The target is the acyl carrier protein of Lysinibacillus.

Target sequence: MDIREYVLTSLQEKHEIEKLENLDELNYVEEGYVDSFGLVQFVFDLEEQFNITFSDEEMMSKDFQIVGKLIQLIEDKLSNL

Starting antibody Fv, numbered sequentially along each chain: VH: QVQLVQSGAEVKKPGSSVKVSCKASGGSILIFFVSWVRQAPGQGLEWMGWILRIMGTANYAQKFQGRVIITADESSNTAYMELNSLKSEDTAVYYCAKIEVVRVRPGSSGIILVLGIWGQGTMVTVSS VL: DIVLTQTPLSLPVSLGDQASISCRSSQSHLHSDGNSYVHWYLQKPGQSPKLLIYKNSNRASGVPDRFSGSGSGTDFTLKISRVEAEDLGVYFCSQRGDQYEITFGAGTKLELK

Modelled complex:
């Protein structure tokens, strides 16, 4: 249920997250935590888990690839429900 | 409401290259996930590859590896397919299609990919 | 590599006939739910292909209920209960391959006798 915990757990299913000082600043796409299908799977999982929908513009933003900014986006969407 | 509009027909000589464009229109939606499929005259459909813009790379069918380049341009909301070293057997209609993602089951992590919206096709003729 | 074999390759019909088209995969590609899935596309003369049926039996938006799909494992079927003129064209089944490739059957041409 915790947004941060779910996001980080999902990204660690295939890769151990190395001990990075700035997990919130992690670009999980550039660092290779997901491949092309993995990203589609991850986005779909987030939408299902939190009952939200990401727009094309949101998914195209570089912020979408940054863990902390993705978490904030999810929080913002849930605040508007 | 969203439409995929492709560039016009082309006539090419063997050994040259062709670059076909596929522009999304009818809204502010940017192309995230586009597949390219071709159809030689009187023949079936042949998948060439797809691109997911965020990843920055494309996946290609083995048959086309090394000859095809699939790219996307965010600023113009356009995807491109370039096929190099053309031969007469590359004469075909080239389609772009938007990949739609469907859940395997509600509450399941599995996904299924289908080709929902198709462009009108671009005839490429390769002849001497 | 998954190979999709469609039968028949040509299906001559009269309007009002029932039609049945088979798609067989060379191997079962199971998803997380333990099921295998195919999708069907119709390409009418002079047009782009259009999605007709997805996940074996789900009709795409605007597809009449005379179209039905079924199947499991490696064997899948598309049926048309009463063929109309607008149904003529080439039907393709499709499935995802082992390396994220999209694979098509060779097509079945539904045409008038």
């Amino acid at each position: 249920m915790d947004i941060r915990e779910y996001v980080l757990t999902s990204l660690q299913e295939k890769h151990e997250i190395e001990k990075l000082e700035n997990l919130d600043e992690l670009n999980y796409v550039e660092e290779g935590y997901v491949d092309s299908f993995g990203l589609v799977q991850f986005v779909f999982d987030l939408e299902e888990q939190f009952n939200i929908t990401f727009s094309d513009e949101e998914m195209m933003s570089k912020d979408f690839q940054i863990v902390g900014k993705l978490i904030q986006l999810i929080e913002d969407k849930l605040s508007n429900l | 409401q969203v439409q995929l509009v492709q560039s016009g027909a082309e006539v090419k000589k063997p050994g040259s290259s062709v670059k076909v464009s596929c522009k999304a229109s009818g809204g502010s939606i940017l192309i995230f996930f586009v597949s390219w499929v071709r159809q030689a005259p009187g023949q079936g459909l042949e998948w060439m590859g797809w691109i997911l813009r965020i990843m920055g790379t494309a996946n290609y069918a083995q048959k086309f590896q090394g000859r095809v380049i699939i790219t996307a341009d965010e600023s113009s909301n356009t995807a491109y397919m370039e096929l190099n070293s053309l031969k007469s057997e590359d004469t075909a209609v080239y389609y772009c299609a938007k990949i739609e993602v469907v859940r395997v089951r509600p509450g399941s992590s599995g996904i299924i990919l289908v080709l929902g919206i198709w462009g009108q096709g671009t005839m490429v003729t390769v002849s001497s | 590599d998954i190979v999709l074999t469609q039968t028949p390759l040509s299906l001559p019909v009269s309007l009002g006939d029932q039609a049945s088209i088979s798609c067989r995969s060379s191997q079962s590609h199971l998803h997380s739910d333990g099921n295998s899935y195919v999708h069907w596309y119709l390409q009418k003369p002079g047009q782009s292909p259009k999605l007709l049926i997805y996940k074996n039996s789900n009709r795409a938006s605007g597809v009449p209920d005379r179209f039905s799909g079924s199947g499991s494992g490696t064997d899948f079927t598309l049926k048309i209960s009463r063929v109309e003129a607008e149904d003529l064209g080439v039907y393709f089944c499709s499935q995802r391959g082992d390396q994220y490739e999209i694979t098509f059957g060779a097509g079945t041409k539904l045409e008038l006798k």

All structures and binding outcomes described here are computed predictions, not measurements.

In the first round, heavy R53L is predicted to be tolerated, without benefit. The arginine, in CDR-H2, rests against target M60, while the shorter leucine finds no lasting partner. That contact appears dispensable, and the starting design remains the baseline.

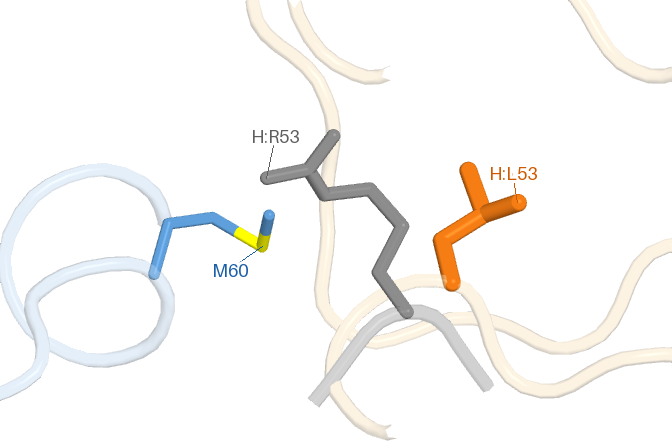
Heavy R53L beside target M60, with the old side chain in gray, the new one in orange and the target in blue. The close-ups each come from a single predicted structure, whose polar contacts are dashed; the text counts only contacts that most of the models share.

Heavy L52F, also in CDR-H2, is predicted to strengthen binding. Leucine touches target S36, L39 and V40, and phenylalanine keeps S36 and V40. Nearby contacts shift: heavy I31 meets target M60 in place of heavy R53, and heavy F33 meets target S36 in place of heavy W50. The broad ring may help by reseating the surrounding loops. The mutation joins the baseline.

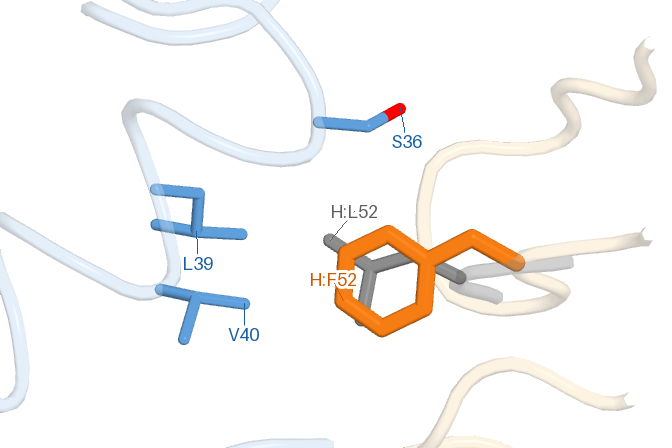
Heavy L52F with target S36, L39 and V40.

With heavy M55R, the modelled interaction stays about the same. This CDR-H2 methionine lies across target V29, D35, S36 and L39. Arginine holds only V29 but adds a hydrogen bond to its backbone, which may offset the lost packing. Methionine is retained.

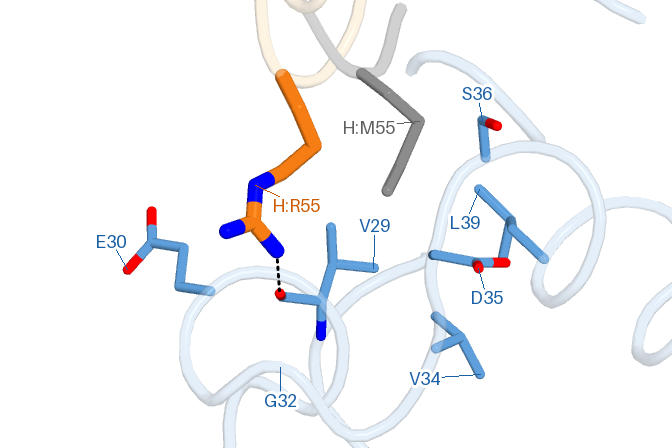
Heavy M55R among target V29, E30, G32, V34, D35, S36 and L39.

Round four tests heavy A58T in CDR-H2, and the design is predicted to bind better. Neither residue makes steady contact with the target. Elsewhere, heavy F32 gains target M59 and M60 and heavy R103 gains a hydrogen bond to target Q41, while heavy I31 lets go of target D56 and M60. The effect is presumably indirect, and the contacts do not show how it arises. Threonine is carried forward.

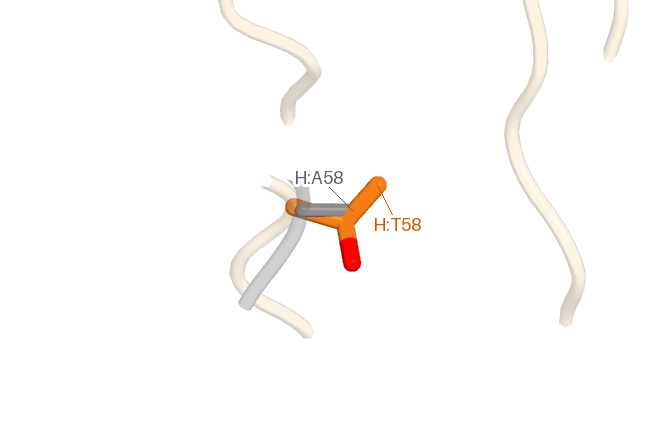
Heavy A58T, with no target residue close enough to draw.

Heavy I31V, in CDR-H1, leaves predicted binding essentially unchanged. The isoleucine now has no regular partner on the target, and neither does valine, so removing a single carbon plausibly matters little. The baseline keeps isoleucine.

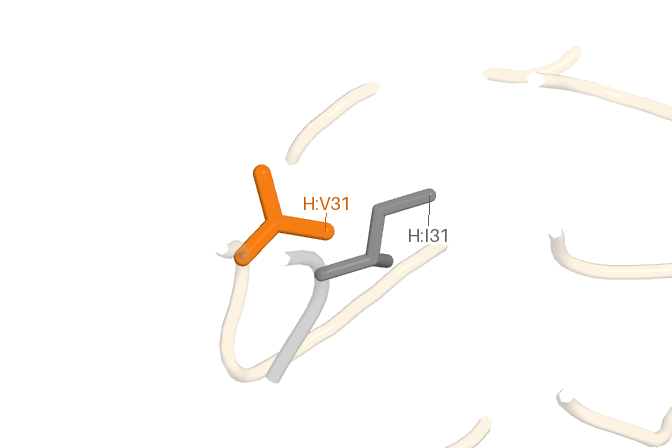
Heavy I31V, with no target residue in drawing range.

Round six combines heavy S28L, I31V, R53H and I111L, and the modelled interaction gets stronger. In CDR-H1, two positions that were idle now engage: heavy L28 lies against target D56, E57 and M60, and heavy V31 against target D56, M59 and M60. Heavy H53 only grazes target M60, where arginine had packed. In CDR-H3, heavy L111 keeps the isoleucine's contacts with target F37 and F44 and adds V40 and Q41.

Wider nonpolar coverage of the target's methionines and aromatic rings is a reasonable explanation, but no single mutation can take the credit. Heavy V31 made no steady contact when introduced alone, so its role evidently depends on its surroundings. All four mutations enter the baseline.

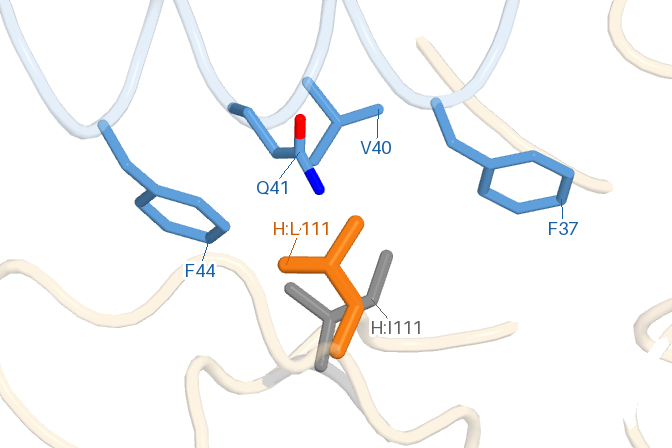
Heavy I111L with target F37, V40, Q41 and F44.

Together, heavy V31R, R103K and S109T and light Y100L are predicted to weaken binding greatly. Heavy R31 forms salt bridges with target E47 and D56 but gives up M60. In CDR-H3, heavy K103 preserves the salt bridges to target D45 and E48, yet the hydrogen bonds from heavy positions 103 and 109 to target Q41 both disappear. Light L100, in CDR-L3, still touches target F37, although heavy F33 and W50 no longer do. New charge pairs apparently cannot repay the lost packing and hydrogen bonds. The blame cannot be assigned to one mutation, and the set is discarded.

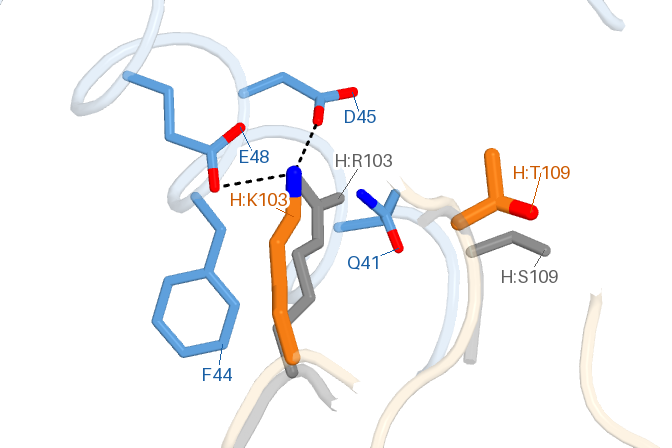
Heavy R103K and S109T with target Q41, F44, D45 and E48.

Round eight brings heavy I29L and M55L with light R96V and D98E, a combination predicted to be tolerated but no better. Of these positions, only heavy 55 is at the interface. Leucine there retains target V29, D35 and S36, and heavy F52 picks up the released target L39. A nonpolar side chain of similar size thus seems an adequate substitute for methionine. None of the four is adopted.

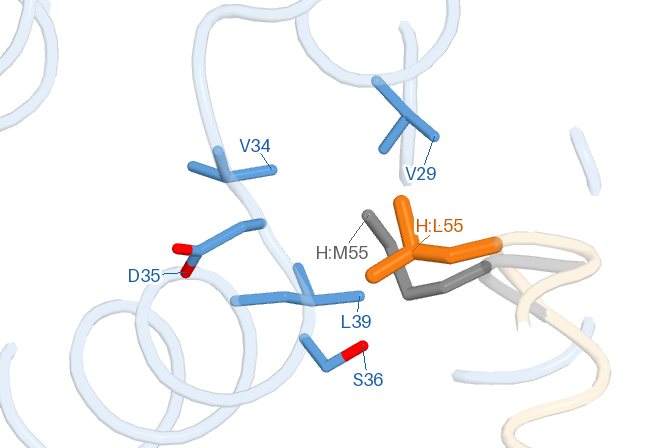
Heavy M55L with target V29, V34, D35, S36 and L39.

Heavy F33P is predicted to be severely damaging. Phenylalanine spans target F37 and V40, whereas proline reaches only F37. The loss spreads along CDR-H1, as heavy V31 parts from target M59 and heavy F32 from both V40 and M59. Proline restricts the backbone and lacks an amide hydrogen, so it may distort the loop as well as remove an aromatic surface. Phenylalanine stays.

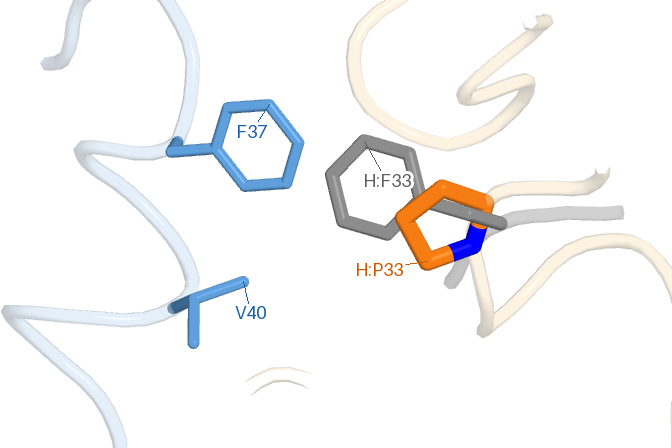
Heavy F33P with target F37 and V40.

Light E101T, in CDR-L3, has no appreciable effect on predicted binding. Neither glutamate nor threonine engages the target, which suggests that this negative charge contributes little. The baseline is unchanged.

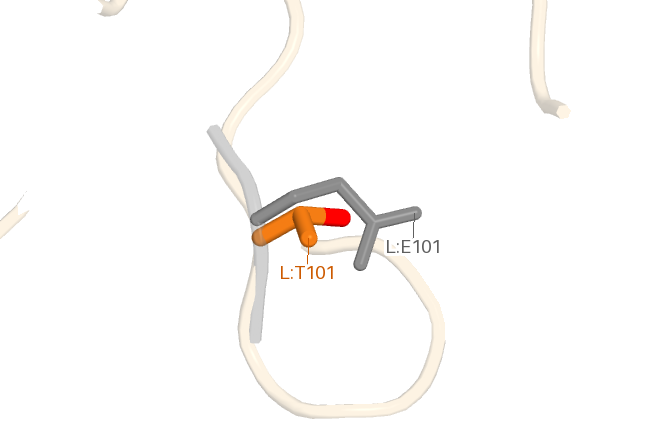
Light E101T, with no target residue near enough to show.

In round eleven, light N56T in CDR-L2 is predicted to be neutral. The position is outside the interface before and after. Heavy chain contacts shuffle, with heavy L28 gaining a backbone hydrogen bond to target D56 and heavy R103 losing its bond to target Q41, but the changes appear to cancel. The mutation is not kept.

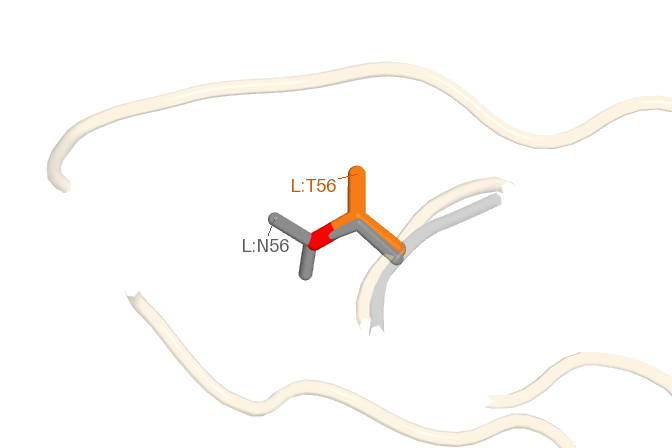
Light N56T, with the old binder laid onto the new pose and no target residue close enough to draw.

Heavy G116A is predicted neither to stabilize nor to destabilize the complex. The added methyl group sits in a part of CDR-H3 that makes no steady contact with the target and seems to be accommodated easily. Glycine remains in the baseline.

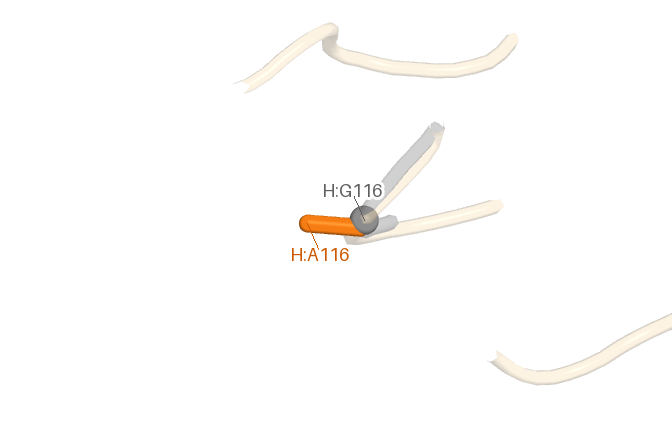
Heavy G116A, with no target residue within drawing distance.

With heavy M55Y, the design is predicted to bind far worse. Methionine fits against target V29, D35, S36 and L39, but the tyrosine variant cannot be placed reliably on the target, so its contacts are uncertain. Since arginine and leucine were accepted here, the trouble may be the rigid bulk of the ring. The mutation is rejected.

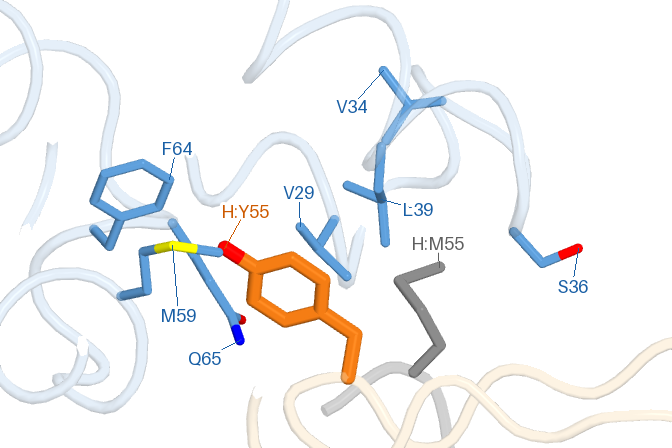
Heavy M55Y with target V29, V34, S36, L39, M59, F64 and Q65.

Round fourteen joins heavy F33H, F52Y and S109T to light Y100P, and the modelled interaction gets much weaker. Heavy H33 keeps target F37 but trades V40 for S36, and its neighbor heavy F32 loses target V40 and M59. Heavy Y52 adds target L39, and light P100 still meets target F37. Heavy T109 again lacks the backbone hydrogen bond to target Q41. The loosening of CDR-H1 resembles that seen with proline at heavy 33, which makes the histidine a suspect, though any of the four could contribute. All are dropped.

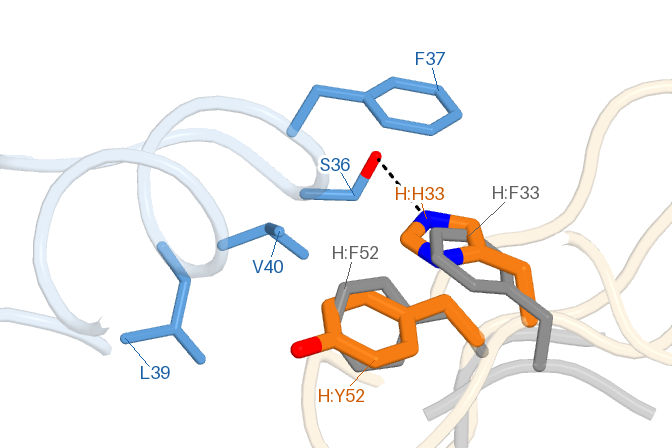
Heavy F52Y and F33H with target S36, F37, L39 and V40.

Heavy L113M, in CDR-H3, is predicted to bind about as well as the baseline. Leucine only brushes target F37, and the longer methionine settles against it. The closer contact brings no evident reward, perhaps because several binder residues already surround that ring. Leucine is kept.

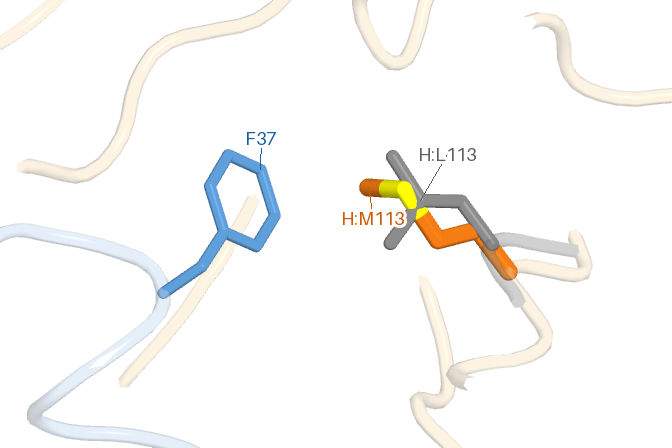
Heavy L113M beside target F37.

The combination of heavy L28F, F32L, G110D and L113P is predicted to destabilize the complex. Heavy F28 keeps target D56, E57 and M60 and adds a backbone hydrogen bond to D56, while heavy L32 holds target V40 but loses M59. In CDR-H3, neither heavy D110 nor P113 engages the target, and heavy L111 slips off target F37. Thinner packing or an altered loop shape could be responsible, but these causes cannot be separated. The baseline stands.

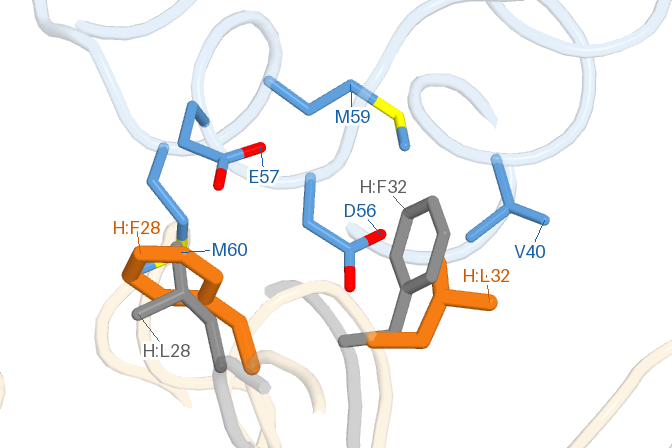
Heavy L28F and F32L with target V40, D56, E57, M59 and M60.

The best design overall is the one from round six, carrying heavy S28L, I31V, L52F, R53H, A58T and I111L. It is predicted to bind far better than the starting antibody, with moderate confidence in the modelled interface.

Final sequence: VH: QVQLVQSGAEVKKPGSSVKVSCKASGGLILVFFVSWVRQAPGQGLEWMGWIFHIMGTTNYAQKFQGRVIITADESSNTAYMELNSLKSEDTAVYYCAKIEVVRVRPGSSGLILVLGIWGQGTMVTVSS VL: DIVLTQTPLSLPVSLGDQASISCRSSQSHLHSDGNSYVHWYLQKPGQSPKLLIYKNSNRASGVPDRFSGSGSGTDFTLKISRVEAEDLGVYFCSQRGDQYEITFGAGTKLELK

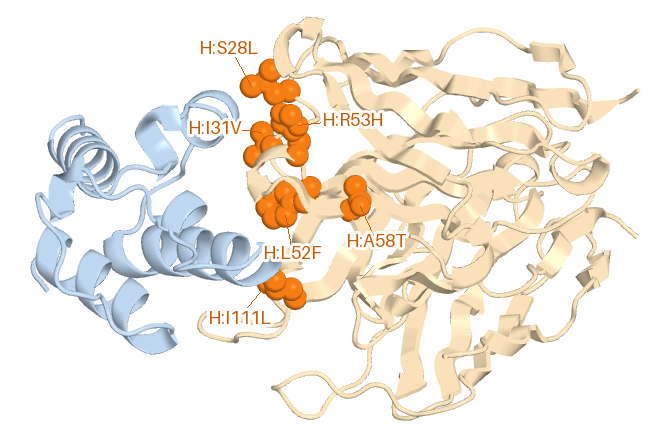
The whole final complex, with the target in pale blue, the binder in pale orange and the side chains that differ from the start as orange spheres.

For this target, the predictions favor broad nonpolar coverage, supplied mostly by the heavy chain. The helical surface formed by target S36, F37, V40 and F44 takes aromatic side chains at heavy 32, 33, 50 and 52 and light 100, along with aliphatic ones at heavy 101 and 111. The patch around target M59 and M60 suits nonpolar residues at heavy 28, 30, 31, 32 and 54. Near target V29, heavy 55 is best left nonaromatic, with methionine or leucine. Polar contacts complete the site: arginine at heavy 103 pairs with target D45 and E48, and heavy G107 and S109 make backbone hydrogen bonds to target E48 and Q41, respectively.

The clearest things to avoid are proline at heavy 33 and tyrosine at heavy 55, each predicted to be very damaging alone. Threonine at heavy 109 and loss of the ring at light 100 deserve caution, although they were tested only in combinations. Mutations away from the interface are mostly predicted to be neutral, with threonine at heavy 58 the useful exception. The predictions do not favor gaining a salt bridge or hydrogen bond at the expense of packing around target F37, V40, M59 and M60.